# Side-chain changes in an antibody Fv against a DUF3343 protein

The target was a DUF3343 domain-containing protein from Tissierellia, possibly a single domain of it.

Target sequence: MNKYIVFHSTSLVFKSEKIIKDRNIDYKIIPTPKIYDQVYCGVCICIDEGNYNRVKKLLNDNYIEHYTG

Starting Fv: VH: QVKLVESGGGVVQPGRSLRLSCEASGFTSDVYADHWVRQAPGKGLEWVAVIFGKEGITYYADSVKGRFTISRDNSKNTVFMQMDSLRAEDTAVYYCHRIDFGLDDISSYWGQGTLVTVSS VL: DIQMTQSPSTLSASVGDRVTITCRASQFIGDDLAWYQQKPGKAPKLLIYKASTLQSGVPSRFSGSGSETHFTLTISSLQPDDVATYYCQEFKSVSFTFGQGTKVEIK

A model of the two together, with the target as the first chain:
């Protein structure tokens, strides 16, 4: 897994996890890299490169504000 | 029926250790966070620790960091808290609290609490 | 860390009164706020999540409002069953901080 998505809040991380998991997409929850954790939530979602664009589209379609590193 | 049951509380001297357990039963959700929340006698709720994600991500309140360890055994549907170097100010009822995350809602579940008393 | 400050600490009101409890966050939390009710000797019960969404089974006299850093819980007509301590909790950070609580009593 080598792509990650960051969020402003923990509640958005969990909502996003639910969406991703319901679609049976592989993911991990990891601590947010330190260069981002002053602005973003301290945890983020890590996605396989092959699923990255699919996940971003799912989050956009559900109006979940997110950012990429 | 969903249920959380805490155990492991008791009376101990300062500097000693206790291990709390929280057994979960009847849950069907797959995205949730498990917490320990404590309440000192006559005081408010204080968040202590959380564990979430399949990786077992943990965070701790500053007041317990380095002394308390939250963990889990998914095969037993049980969350633990190892409490080392206990202090008088750790005296509280300790609640197990699960937050389930649905698509459009959340659900909150609490155990009955287990009392920890730290005194000489 | 985010600090959550509730006011008042204690509130006494008559049956039928409109009751308002406030919660202020030390930083921007959007609508990532929940309200809980705790009766003596019982575990807390979720009333409201996402600042204003009423949990299933909670009486409609309860409502939540606010966003960003200022939030309110309102009981439109206080009932004897509403005697309890009320807590807010933020869902923005990984520490899920509680407010210190507001005790509501019947005078």

The site comprised a helical face from T10 to K21, strand residues K28 to P31 and V43, and adjoining loops. Binder residues are marked HC (heavy chain) or LC (light chain) and numbered sequentially along each chain; unmarked residues belong to the target. All structures and binding outcomes described here were computed rather than measured.

## HC S29D

HC S29D was predicted to weaken the starting design's affinity. Where serine had made no steady contact, aspartate formed a salt bridge with K18, while HC D30 switched its bridge from K18 to K21 and lost a backbone hydrogen bond. The neighbouring acids may have competed in this setting.

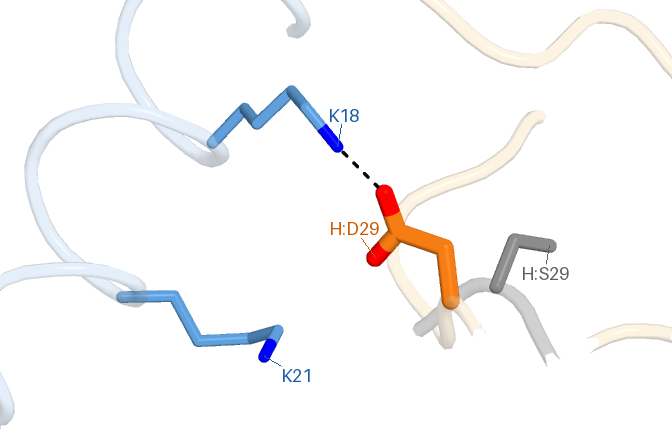
HC S29D near K18 and K21, with the old side chain gray, the new one orange and target residues blue. Only one of the repeated predictions is pictured each time, with dashes for its possible hydrogen bonds; some don't hold up in repeat predictions, and the text doesn't count them.

## HC D30E/K54L/L103F

With HC D30E/K54L/L103F, engagement was expected to suffer. HC E30 bridged to K21 instead of K18, HC L54 lost the hydrogen bond to the Y27 backbone, and HC F103 lay against I19 and N62, leaving K18. The lost polar contacts may have mattered, but no change was isolated.

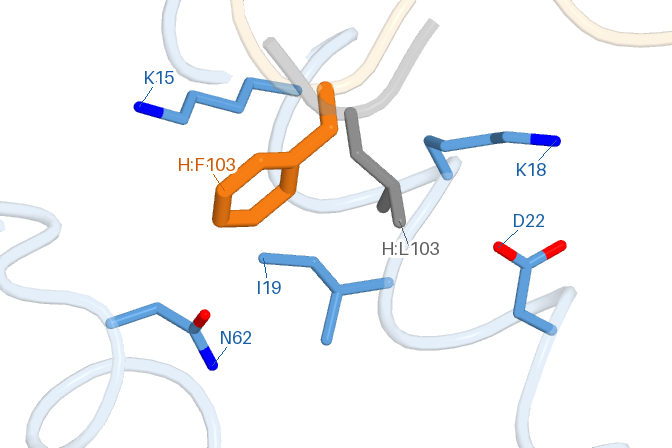
HC L103F among target K15, K18, I19, D22 and N62.

## HC K54Y/Y59S and LC F96I

HC K54Y/Y59S with LC F96I made the Fv a poorer predicted binder. HC Y54 exchanged Y27 for E17 and K21. The smaller HC S59 gave up G42 and V43, and LC I96 gave up T10, suggesting that the original rings had provided useful reach.

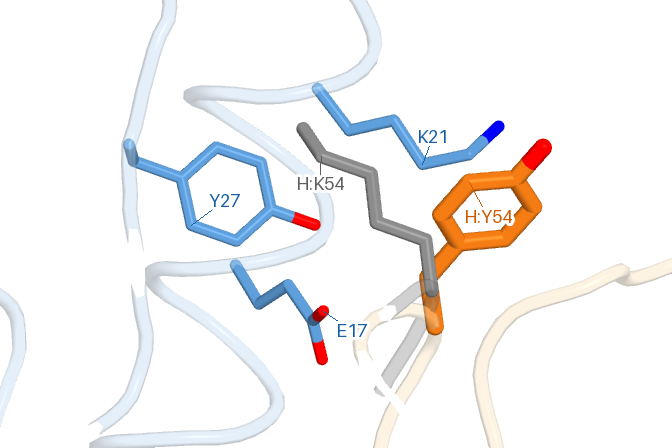
HC K54Y near target E17, K21 and Y27, with the old binder laid onto the new pose.

## HC K54M/G102Y

HC K54M/G102Y lowered computed affinity, leaving the starting design as the running best. Methionine lost the Y27 hydrogen bond and only grazed K21. HC Y102 met K18 as HC L103 left it, so the added ring may merely have replaced an existing contact.

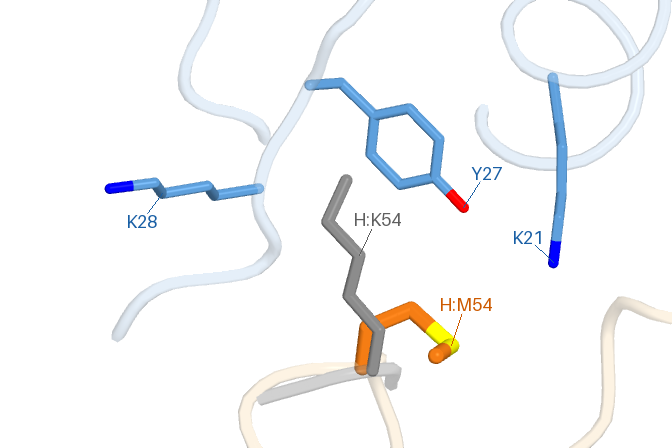
HC K54M beside target K21, Y27 and K28.

## HC I57V

With HC I57V, predicted engagement was enhanced, and this mutant became the running best. Isoleucine had rested on I29 alone, whereas valine lay along I29, I30 and P31. Being one carbon smaller, it may have let CDR-H2 settle more closely against this hydrophobic strand.

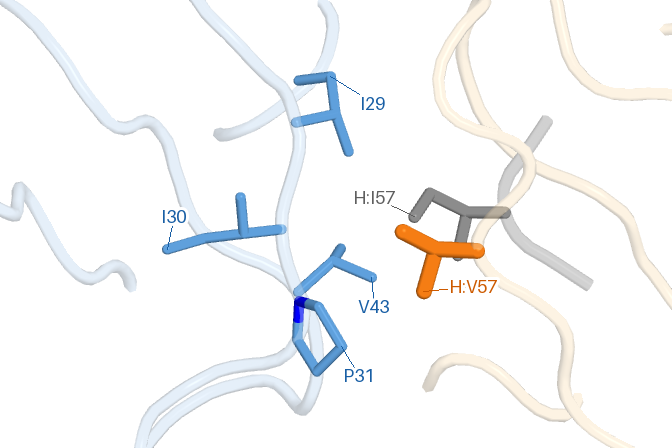
HC I57V with target I29, I30, P31 and V43.

## HC F101R

HC F101R made modelled binding worse and was not retained. Arginine kept the contact with F14 and added one with K15, but thereby brought two positive charges together. Repulsion and the loss of aromatic packing probably outweighed the added contact.

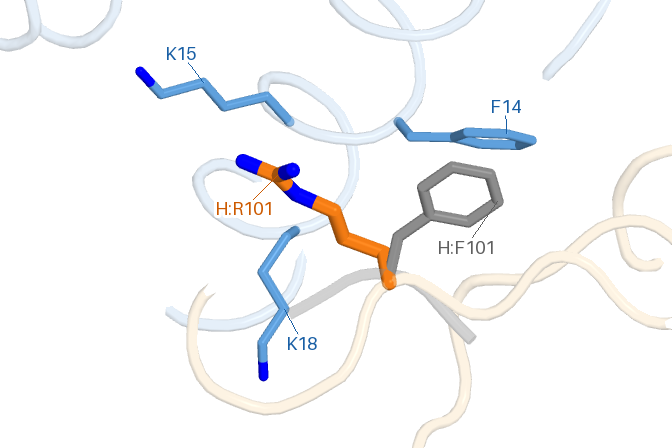
HC F101R near target F14, K15 and K18.

## HC E55P

HC E55P weakened predicted affinity. Glutamate had lain against K28 and hydrogen-bonded to the I29 backbone; proline made no lasting contact. Its rigid ring, which lacks a backbone NH, may have been a poor partner for the strand.

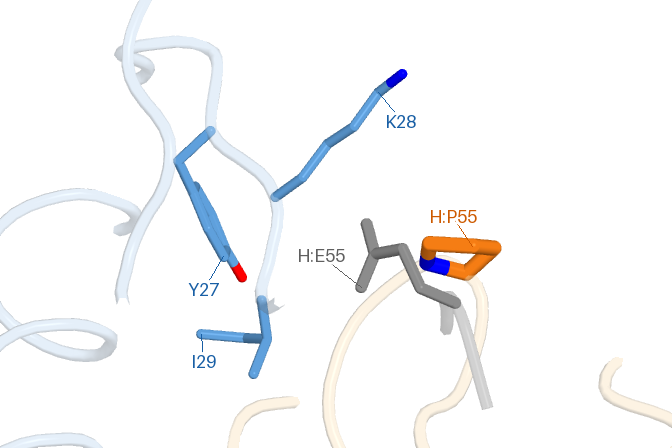
HC E55P beside target Y27, K28 and I29.

## HC F101Y and LC K92H

Combining HC F101Y with LC K92H was expected to strengthen engagement, and both were carried forward. Tyrosine preserved the aromatic contact with F14. Histidine kept the S9 contact and backbone pairing with T10, and exchanged another T10 hydrogen bond for one to the H8 backbone. The LC F91 backbone also gained bonds to T10 and S11. This polar network may have helped, although neither change was tested alone.

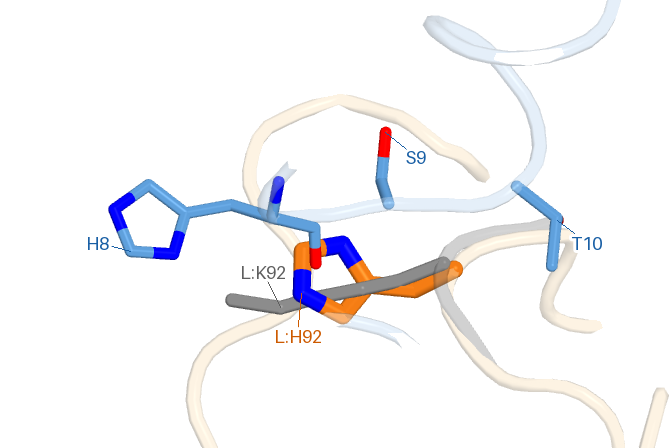
LC K92H with target H8, S9 and T10.

## HC Y101F and LC F91T/H92K

HC Y101F with LC F91T/H92K gave poorer computed binding than the running best. HC F101 touched S11 as well as F14, but LC T91 lost its bonds to S11 and LC K92 lacked the bond to H8. A thinner network at the start of the helix was a plausible cause.

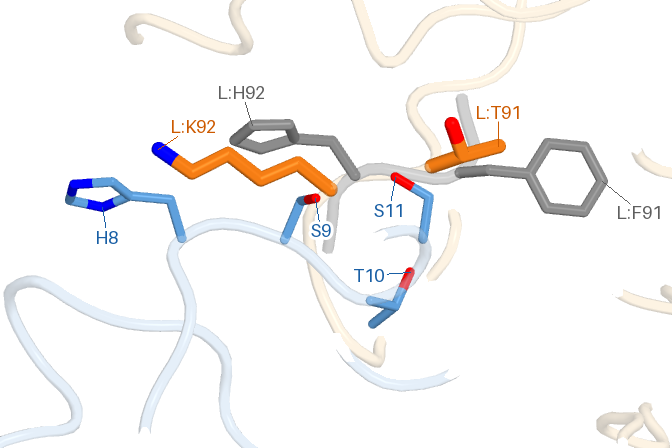
LC F91T/H92K beside target H8 to S11.

## HC Y101F and LC H92Y

HC Y101F with LC H92Y left predicted affinity about the same, and the running best stood. HC F101 still met F14, while LC Y92 leaned on H8 instead of hydrogen-bonding to it and added a bond to T10. The hydroxyl of HC Y101 thus seemed dispensable in this combination.

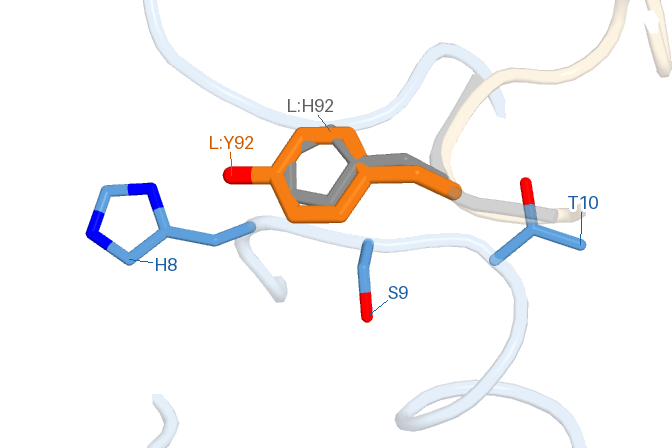
LC H92Y with target H8, S9 and T10.

## HC G53L

With HC G53L, modelled engagement was severely impaired. Glycine had brushed E17 and I29; leucine only skimmed K21, and HC K54 and HC E55 lost their hydrogen bonds to the Y27 and I29 backbones. The loop probably needed glycine's small size or flexibility to lie against the strand.

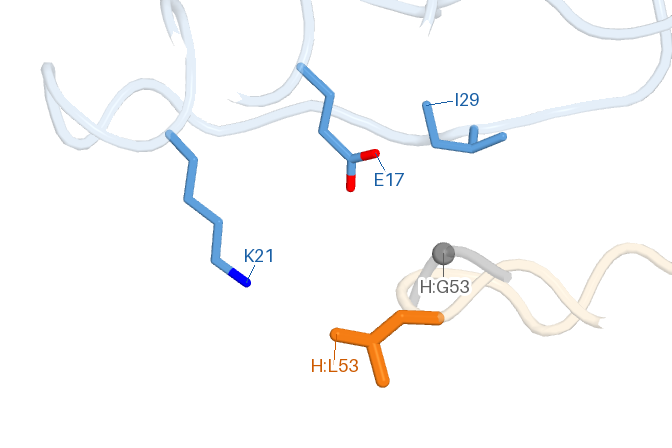
HC G53L near target E17, K21 and I29.

## HC F52M

HC F52M made the Fv a better predicted binder and joined the running best. Methionine kept F14 and V43 but released I29, while HC V57 gained I30, and HC Y59 and LC V94 closed against G42. A flexible hydrophobic chain may have allowed its neighbours to fit better.

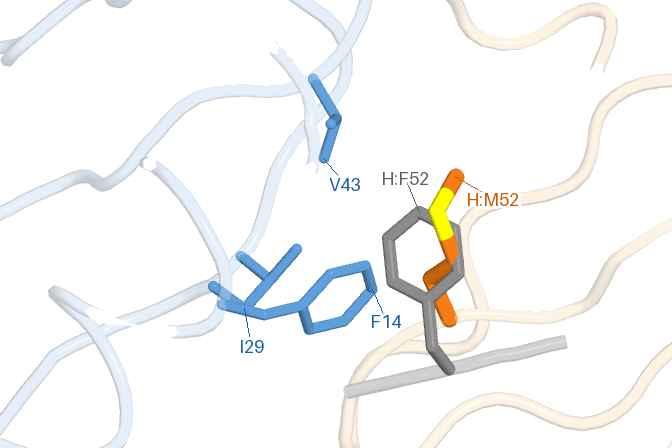
HC F52M with target F14, I29 and V43.

## HC G102Q

HC G102Q left computed affinity essentially unchanged and was not kept. Like glycine, glutamine scarcely reached K18, suggesting that its amide found no useful partner.

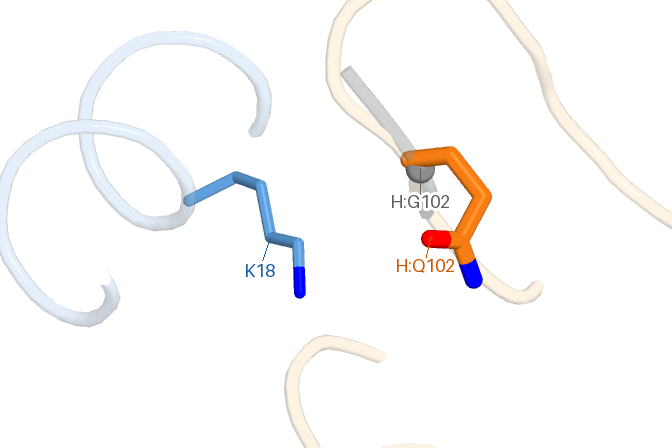
HC G102Q near target K18.

## HC S29D/A33T/D100L

With HC S29D/A33T/D100L, engagement was predicted to improve, and all three entered the running best. HC D29 took over the K21 salt bridge from HC D30, HC T33 kept alanine's contact with F14, and HC L103 regained K18. HC position 100 made no steady contact before or after, so any effect there was presumably indirect. Because HC S29D alone had been unfavourable earlier, its companions or the altered background probably mattered; the contacts did not reveal which.

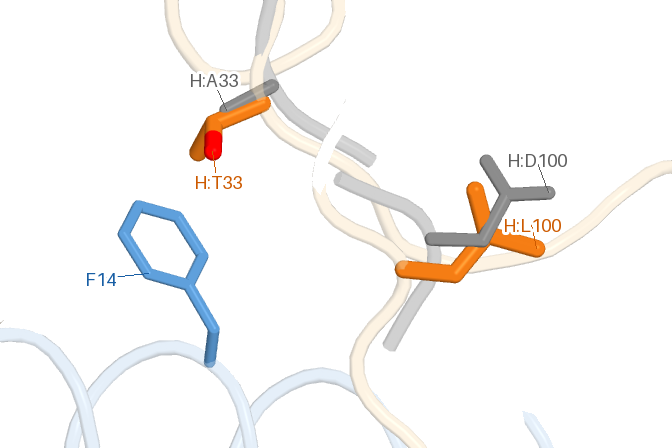
HC A33T/D100L with target F14.

## HC D29E

HC D29E made no appreciable difference to modelled binding, so aspartate stayed. Glutamate kept the K21 salt bridge and added packing against that lysine, suggesting that either chain length could deliver the charge.

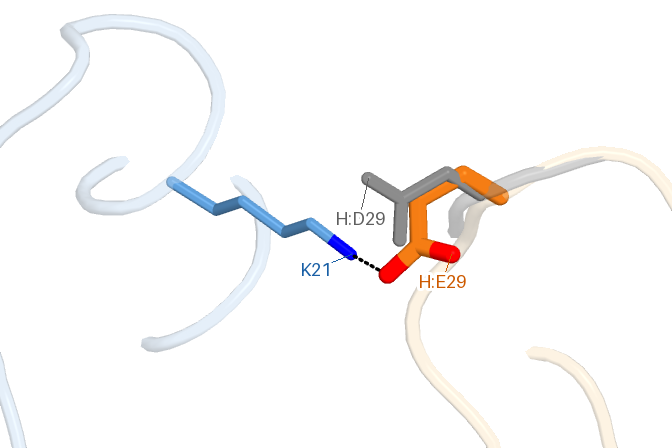
HC D29E beside target K21.

## HC Y59W

HC Y59W left predicted affinity much as it was, and tyrosine remained. Tryptophan still covered G42 but lost the hydrogen bond to its backbone. Either that bond contributed little or the larger ring compensated.

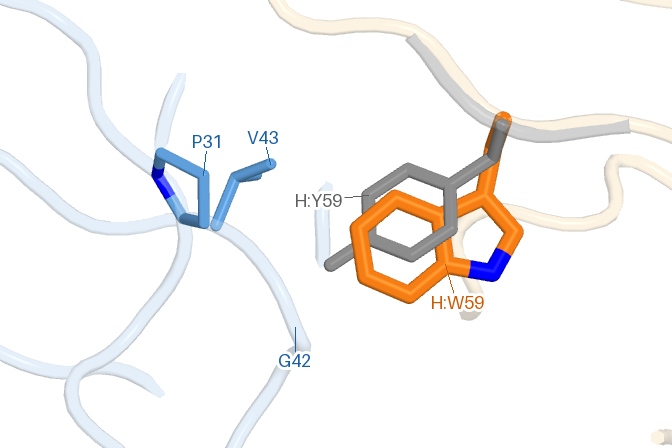
HC Y59W near target P31, G42 and V43.

## HC E55W and LC H92T

With HC E55W and LC H92T, engagement was expected to decline. Tryptophan spread over Y27, K28 and I29 but lost the I29 hydrogen bond. LC T92 left H8, S9 and T10 for Y40 and G42, and LC D32 lost its bonds to S9 and S11. The light chain appeared to have shifted, with new contacts failing to repay the old.

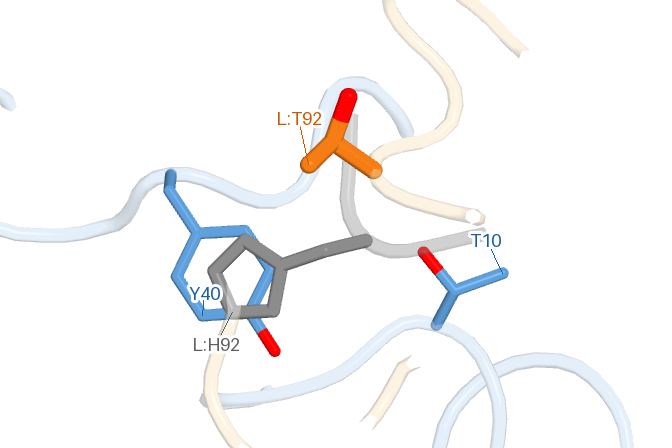
LC H92T with target T10 and Y40, the old binder laid onto the new pose.

## The resulting design

The best design overall carried HC S29D/A33T/F52M/I57V/D100L/F101Y and LC K92H. It was predicted to bind far better than the starting Fv, and its interface was modelled with confidence.

Final Fv: VH: QVKLVESGGGVVQPGRSLRLSCEASGFTDDVYTDHWVRQAPGKGLEWVAVIMGKEGVTYYADSVKGRFTISRDNSKNTVFMQMDSLRAEDTAVYYCHRILYGLDDISSYWGQGTLVTVSS VL: DIQMTQSPSTLSASVGDRVTITCRASQFIGDDLAWYQQKPGKAPKLLIYKASTLQSGVPSRFSGSGSETHFTLTISSLQPDDVATYYCQEFHSVSFTFGQGTKVEIK

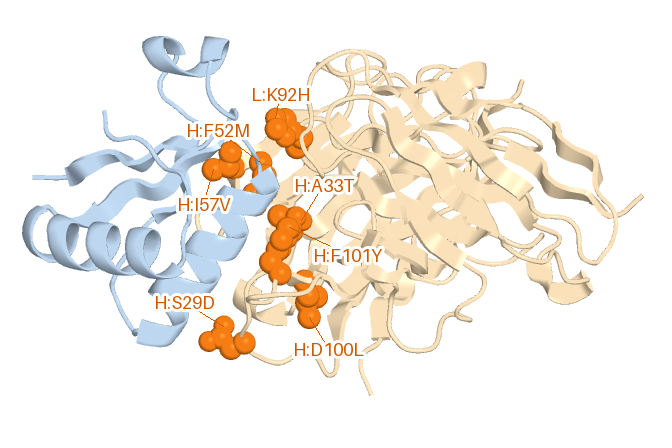
The final complex, with the target pale blue, the binder pale orange and side chains differing from the start as orange spheres.

## What the target wanted from a binder

Along the helix, the predictions favoured surrounding F14 with HC V31, HC T33, a flexible HC M52 and an aromatic ring at HC 101. Acids at HC 29 and HC 30 complemented K21 and K18. Along the strand, they favoured glycine at HC 53, a hydrogen-bonding glutamate at HC 55 and a compact valine at HC 57, with an aromatic HC 59 over G42. LC D32, LC F91 and a histidine or tyrosine at LC 92 held H8 to S11, largely through hydrogen bonds.

The predictions argued against positive charge at HC 101, proline at HC 55, combinations that stripped the light chain's hydrogen bonds and, most strongly, a bulky side chain at HC 53.